# Mutating a minibinder against a PTS EIIA domain

The binder covers a mixed surface on a PTS EIIA type-2 domain-containing protein from Pediococcus stilesii. Strands and neighbouring loops and helices supply hydrophobic side chains, bordered by charged and polar ones. The 74-residue minibinder lays its second and third helices across this patch.

Target sequence: MIKVEYVELKQQIKSDVVNEEISRQVEIFFGINAKEALASIEKRNLSGTTKIEKDFYLPHVETNAQEQGILLIHYYDLNNTKQTALVMVVNSRNPDKKLEEIMGILLNSKNINKMKHCNSNEEFRRLIQEGD

Starting binder: SKEEKEAKEAVEALIAEIEAYKKEHPSDSLPTKLLNWSIDPFNLAKKEGVGSLEFYEMMYRIMKKTFKALKKEN

Here is the predicted structure of the unmutated complex.
């Protein structure tokens, strides 16, 4: 079973601390140490950007834990511009096939746009169920 | 190994398809960005001599499915 979570962070966040804040949210929702989650996000960024649209990022956290899933985060930059991160939390040595299925459902133009406009965990889970 | 060679060839074929798509649809950058998102971890892991074949096969399958969906959008 994978976790599907949503959070909106209403405060404005400076670009140089965004990954730290994402890591704290991963700790809250998945129980993964925030410093370890941050290290994993930053390690991924060494291989290239996770920005797939001007306001949409795909960071990931590799973990040894049983808890895998996705966390959809809305946050605001210093210009009060809404930003979206879809965080994949994966056990890289034993990836969950449901996680793979859900990512394949979500990563298209229509569903990326819908994720930018989600307002709740229920709405995000419904988007996944409908597979639009 | 034979499995590793076949996986590399499959990834290279997908890259070529996406490059061909990019030439046909130059204003649509999403397939290239998703391709890089899915394969960039593999390139880093290869340099460091570590990584999980299971993770990279999952990333490949995600990209293959999403590219099929993105082609249908156009």

All structures and changes in binding described here are computational predictions, unconfirmed by measurement. Each step mutates the best design so far and is compared with it.

## Step 1: Ile62Pro

The binder's Ile62, in helix 3, packs against the target's Glu100 and Met103. With proline here, the design is far less likely to bind, by the model, and the mutation is dropped. No reliable bound arrangement emerges. Proline lacks the backbone NH that a helix needs, so it probably disrupts helix 3.

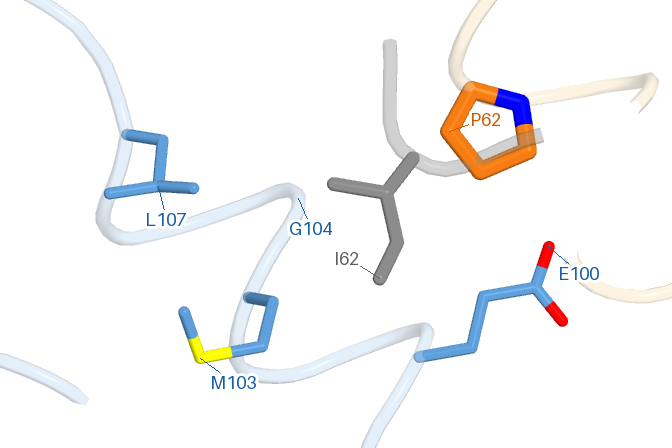
Ile62Pro beside target Glu100, Met103, Gly104 and Leu107, with the old side chain gray, the new one orange and target residues blue. In every panel, a dashed line is a polar contact in that particular model; the discussion ignores those that don't recur across predictions.

## Step 2: Glu12Asp

Glu12, in binder helix 1, has no stable contact with the target. The model finds the variant about as likely to bind, so glutamate stays. Aspartate makes no lasting contact either, and keeping the same charge away from the interface presumably changes little.

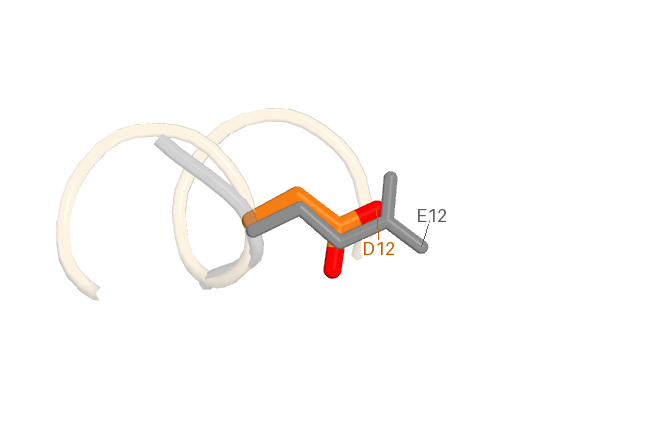
Glu12Asp, with no target residue near enough to draw.

## Step 3: Pro41Glu

Pro41, in binder helix 2, rests on the target's Arg44 and His60. Glutamate makes the design far more likely to bind, by the model, and is carried forward.

Glu41 keeps that packing while adding a salt bridge to Arg44 and a hydrogen bond to His60. A carboxylate suits these partners, and removing proline may also steady the helix. The gain comes even though binder Phe55 loses contact with target His60 and Val90.

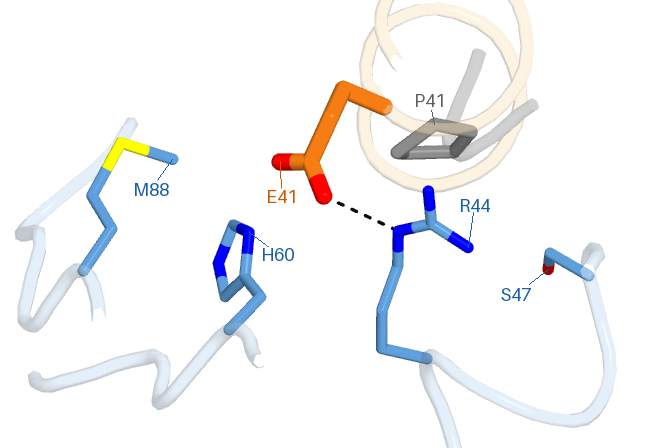
Pro41Glu with target Arg44, Ser47, His60 and Met88.

## Step 4: Leu30Phe, Phe55Pro, Glu57Leu

Leu30, in helix 2, packs on the target's Ile52, Glu53, Ser109 and Ile112. In helix 3, Phe55 meets target Ser92 and Pro95, while Glu57 grazes target Glu100. The model rates this combination far less likely to bind, and it is discarded.

Phe30 trades Glu53 for target Leu107 and Asn108, Pro55 retains only Pro95, and Leu57 has no stable partner. Replacing an aromatic ring with a helical proline is a plausible cause, though the mutations are not separated.

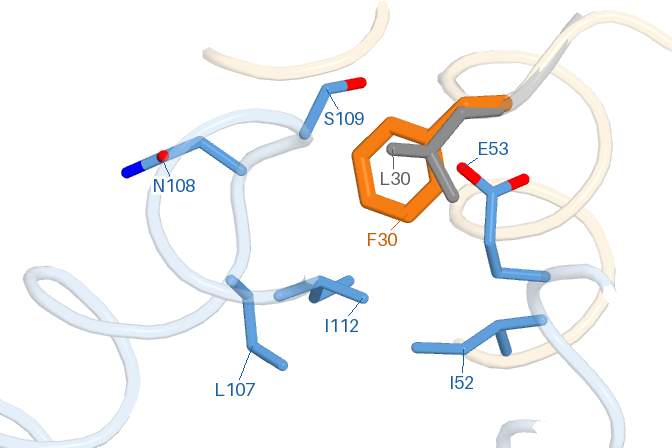
Leu30Phe with target Ile52, Glu53, Leu107, Asn108, Ser109 and Ile112.

## Step 5: Thr32Ala, Lys33Asn, Ser38Phe

Of these helix 2 residues, only Lys33 steadily touches the target, at Ile52. By the model, the variant is more likely to bind, and it becomes the best design so far.

Asn33 keeps the packing and hydrogen-bonds to the backbone of Ile52. Phe38 reaches the target's Leu107, which binder Trp37 now leaves, while Ala32 makes no stable contact. The new hydrogen bond and the hydrophobic cover could each help, but neither can be credited alone.

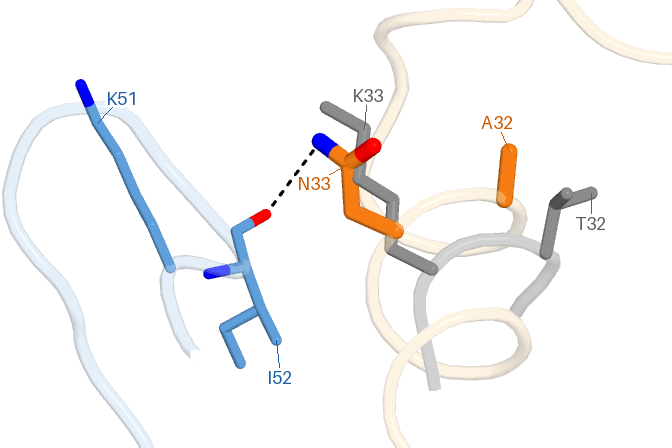
Lys33Asn and Thr32Ala near target Lys51 and Ile52.

## Step 6: Met58Tyr

Met58 extends from helix 3 to the target's Met88, Val90, Pro95 and Glu100. Tyrosine leaves the design less likely to bind, by the model, so methionine stays. Tyr58 keeps Pro95 and Glu100 but misses the strand residues Met88 and Val90. A rigid ring probably fits this hydrophobic spot less well than a flexible chain.

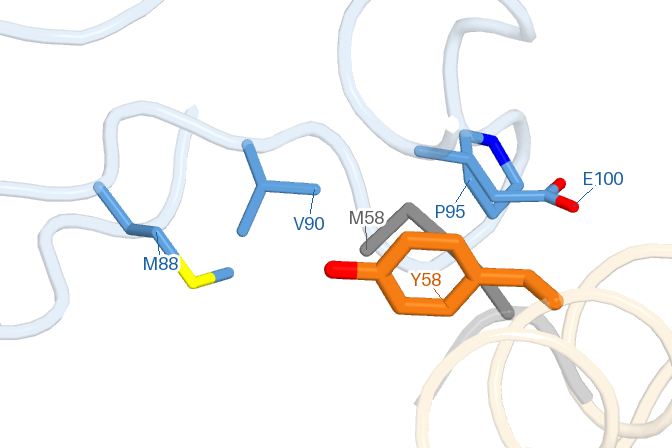
Met58Tyr with target Met88, Val90, Pro95 and Glu100.

## Step 7: Asn33Lys, Glu41Thr, Thr66Ala

Binder Asn33 bonds to the backbone of target Ile52, Glu41 engages target Arg44 and His60, and Thr66 packs on target Leu107. The model judges the variant less likely to bind, and it is set aside.

Lys33 loses the backbone bond, Thr41 offers only a hydrogen bond to Arg44, and Ala66 just brushes Leu107. Each site gives something up, so the cost may be shared.

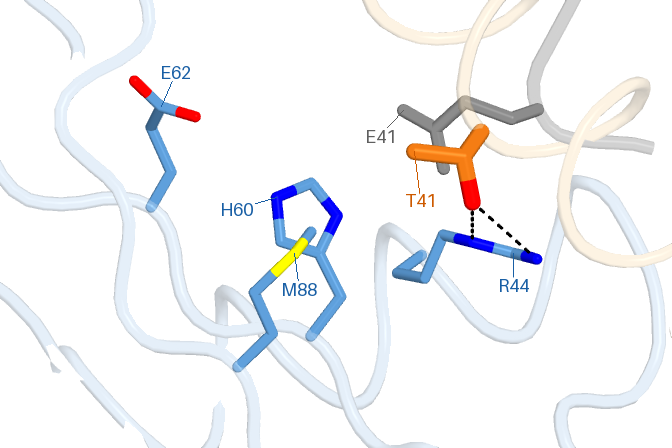
Glu41Thr with target Arg44, His60, Glu62 and Met88.

## Step 8: Glu54Tyr

Glu54, early in helix 3, lies against the target's Pro95. The tyrosine variant is less likely to bind, by the model, and is not kept. Its ring packs on target Lys97 instead, and binder Ser52 stops packing on target Ser92. The bulkier residue may unsettle the fit along this target loop.

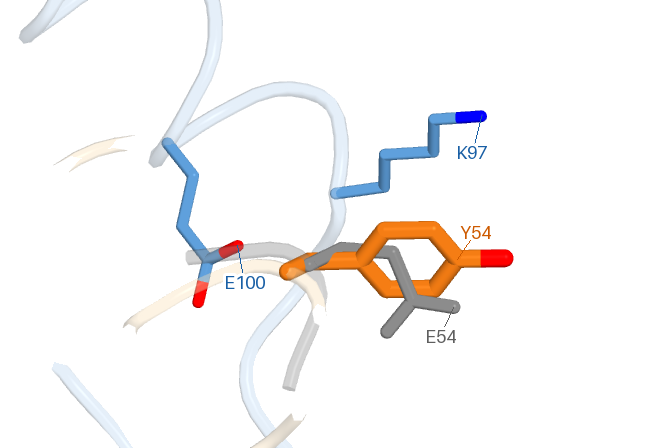
Glu54Tyr near target Lys97 and Glu100, with the old binder overlaid on the new pose.

## Step 9: Leu34Glu

Leu34, in helix 2, sits against the target's Ile52 and Leu107. With glutamate, the model finds binding less likely, and leucine is retained. The binder shifts, Glu34 touches only Leu107, and binder Phe38 loses its hold on that residue. Placing a charge among hydrophobic side chains probably costs hydration with no salt bridge in return.

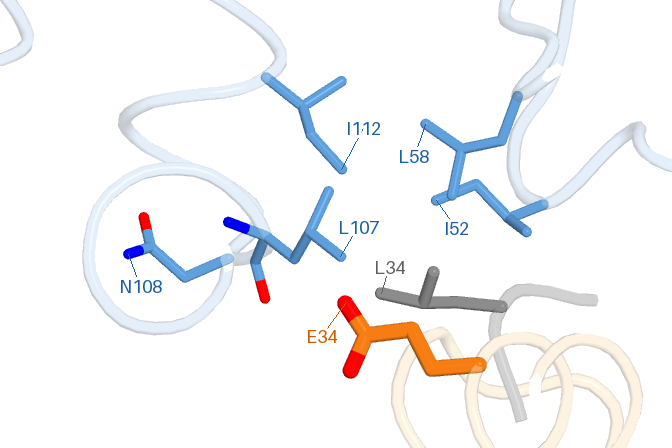
Leu34Glu with target Ile52, Leu58, Leu107, Asn108 and Ile112.

## Step 10: Glu54Val, Phe55Leu, Ala69Arg

Along helix 3, Glu54 touches the target's Pro95, Phe55 now covers its Glu62, Val90 and Ser92, and Ala69 skims its Asn108. This set is far less likely to bind, by the model, and is dropped.

Val54 still meets Pro95, and Arg69 bonds to the backbone of target Gly104 and Ile105, but Leu55 has no stable contact. As in step 4, losing the ring at 55 is a suspect, though unproven.

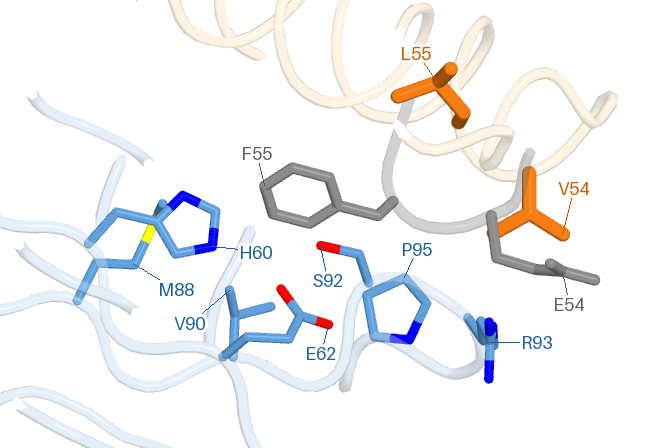
Phe55Leu and Glu54Val near target His60, Glu62, Met88, Val90, Ser92, Arg93 and Pro95.

## Step 11: Leu30Met, Ser52Tyr, Glu54Asp

Binder Leu30 spans target Ile52, Glu53, Ser109 and Ile112. Ser52, in the binder's loop, bonds to the backbone of target Ser92, and Glu54 meets target Pro95. The model makes this variant less likely to bind, so none of it carries forward.

Met30 loses Ile112, while Asp54 keeps Pro95. Tyr52 exchanges the backbone bond for packing and a hydrogen bond with target Arg93. The new contacts apparently fail to offset the losses.

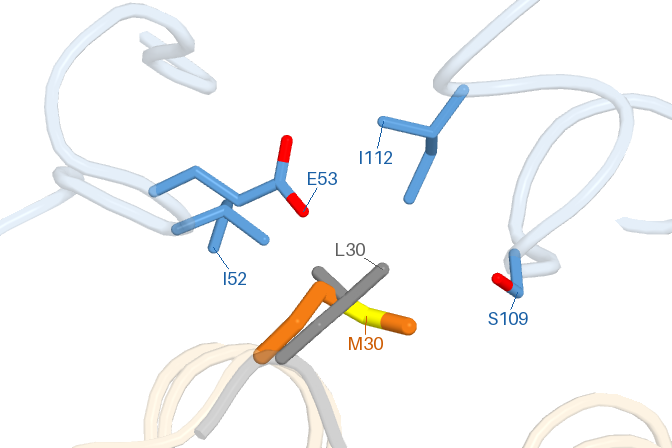
Leu30Met with target Ile52, Glu53, Ser109 and Ile112.

## Step 12: Asn33Glu, Phe38Tyr, Met58Pro

Asn33 bonds to the target's Ile52 backbone, Phe38 covers its Leu107, and Met58 lies across its Met88, Val90, Pro95 and Glu100. By the model, the result is less likely to bind, and it is discarded.

The binder moves, Glu33 loses the hydrogen bond, Tyr38 hardly reaches Leu107, and Pro58 keeps only Glu100. Glutamate's charged side chain cannot donate a hydrogen bond as asparagine's can, and proline may distort helix 3.

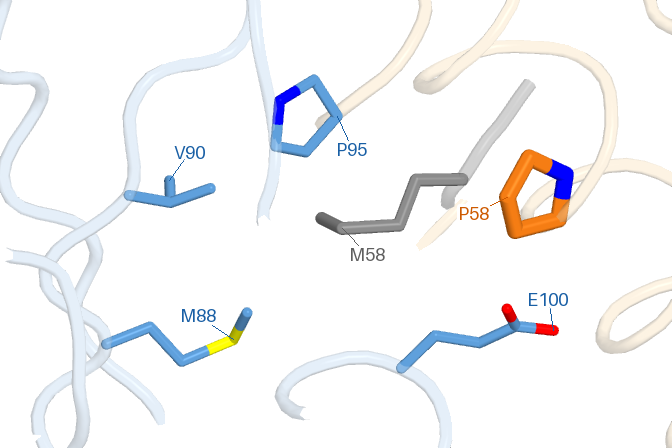
Met58Pro with target Met88, Val90, Pro95 and Glu100.

## Step 13: Trp37Asp, Glu41Met, Met58His

Trp37, in helix 2, packs on the target's Thr50 and Leu58 and bonds to the Leu58 backbone. Binder Glu41 pairs with target Arg44 and His60, and Met58 reaches target Met88 and Val90. The model rates the variant far less likely to bind, and it is dropped.

In a shifted pose, Asp37 takes over the salt bridge to Arg44 and the bond to His60, while Met41 merely packs on His60. Tryptophan's packing is gone, and His58 misses Met88 and Val90. Relocating the charge seemingly cannot replace so much hydrophobic contact.

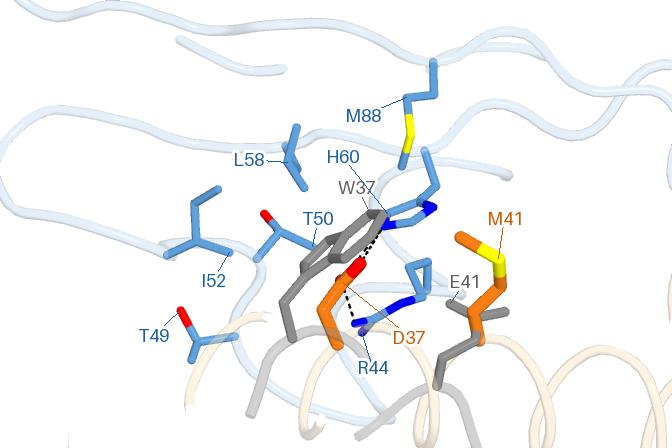
Trp37Asp and Glu41Met with target Arg44, Thr49, Thr50, Ile52, Leu58, His60 and Met88.

## Step 14: Leu34Ala, Met58Leu, Glu73Asp

Leu34 touches the target's Ile52 and Leu107, and Met58 its Met88 and nearby residues. Glu73, late in helix 3, packs on target Asn108 and Ser109, bonding to the serine's side chain and backbone. Binding becomes far less likely, by the model, and the mutations are not kept.

Ala34 only grazes Ile52, Leu58 of the binder misses Met88, and Asp73 retains just the side-chain bond. Every replacement is shorter, so lost reach may add up.

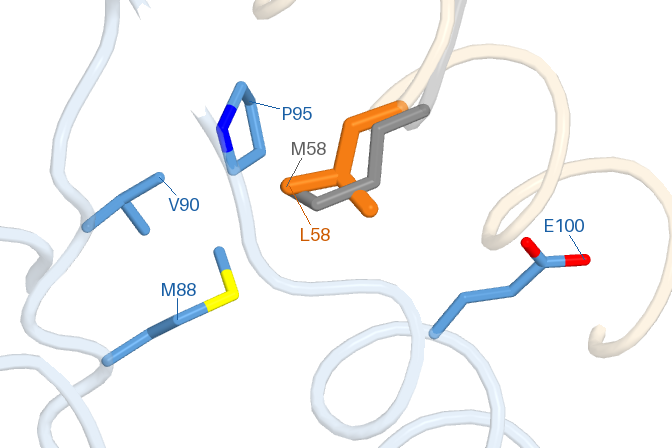
Met58Leu with target Met88, Val90, Pro95 and Glu100.

## Step 15: Asn43Ala, Ser52Asn, Ile62Leu

Binder Asn43 brushes target Ser47, Ser52 bonds to the target's Ser92 backbone, and Ile62 packs on target Glu100 and Met103. The model finds the variant about equally likely to bind, and the best design so far stands.

Ala43 still brushes Ser47, Asn52 bonds to the Ser92 side chain and touches target Arg93, and Leu62 keeps Met103. Largely preserving each role probably explains the tolerance.

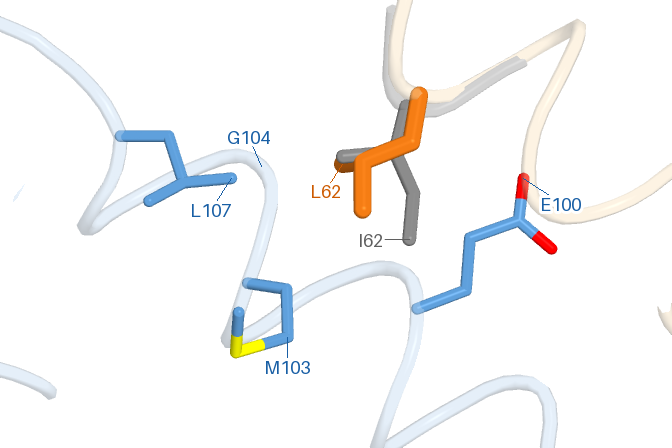
Ile62Leu with target Glu100, Met103, Gly104 and Leu107.

## Step 16: Leu30Ile

Leu30 contacts the target's Ile52, Glu53, Ser109 and Ile112. Isoleucine leaves the design about as likely to bind, by the model, so leucine stays. Ile30 lets go of Ile52, but binder Trp37 picks it up, which may compensate.

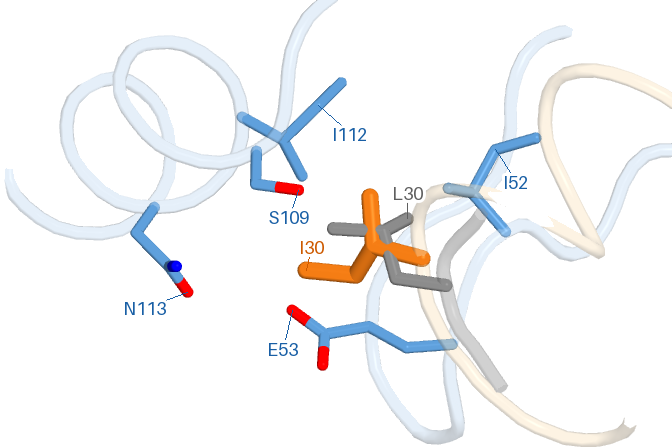
Leu30Ile with target Ile52, Glu53, Ser109, Ile112 and Asn113.

## The overall best design

The best design comes from step 5 and carries Thr32Ala, Lys33Asn, Ser38Phe and Pro41Glu. By the model, it is far more likely to bind than the starting binder, and its interface is confidently predicted.

Final binder: SKEEKEAKEAVEALIAEIEAYKKEHPSDSLPANLLNWFIDEFNLAKKEGVGSLEFYEMMYRIMKKTFKALKKEN

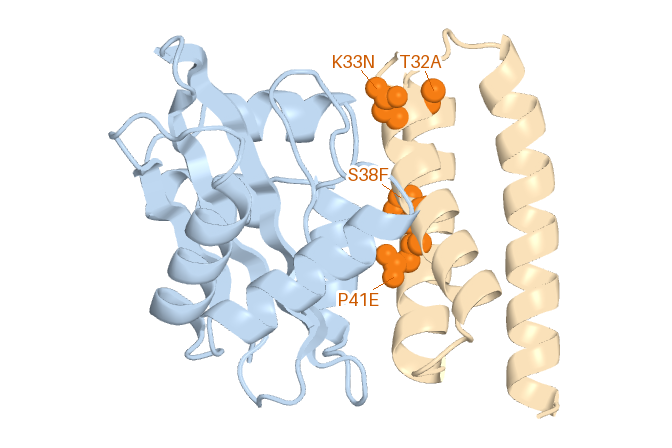
The final complex, with the target pale blue, the binder pale orange and side chains that differ from the start as orange spheres.

## What this target wants

The predictions most clearly favor glutamate at binder position 41, facing target Arg44 and His60. They also favor hydrophobic Leu34 against target Ile52 and Leu107, and flexible Met58 reaching target Met88 and Val90. Leucine or isoleucine serves at binder position 30.

Evidence from combined mutations is less certain. It supports aromatic side chains at binder positions 37, 38 and 55, and hydrogen bonds from Asn33 to the target's Ile52 backbone, from a small polar residue at 52 to target Ser92, and from Glu73 to target Ser109.

The predictions argue against proline within helix 3, a charge like glutamate's at 34, tyrosine at 54 or 58, and shortening several interface side chains together.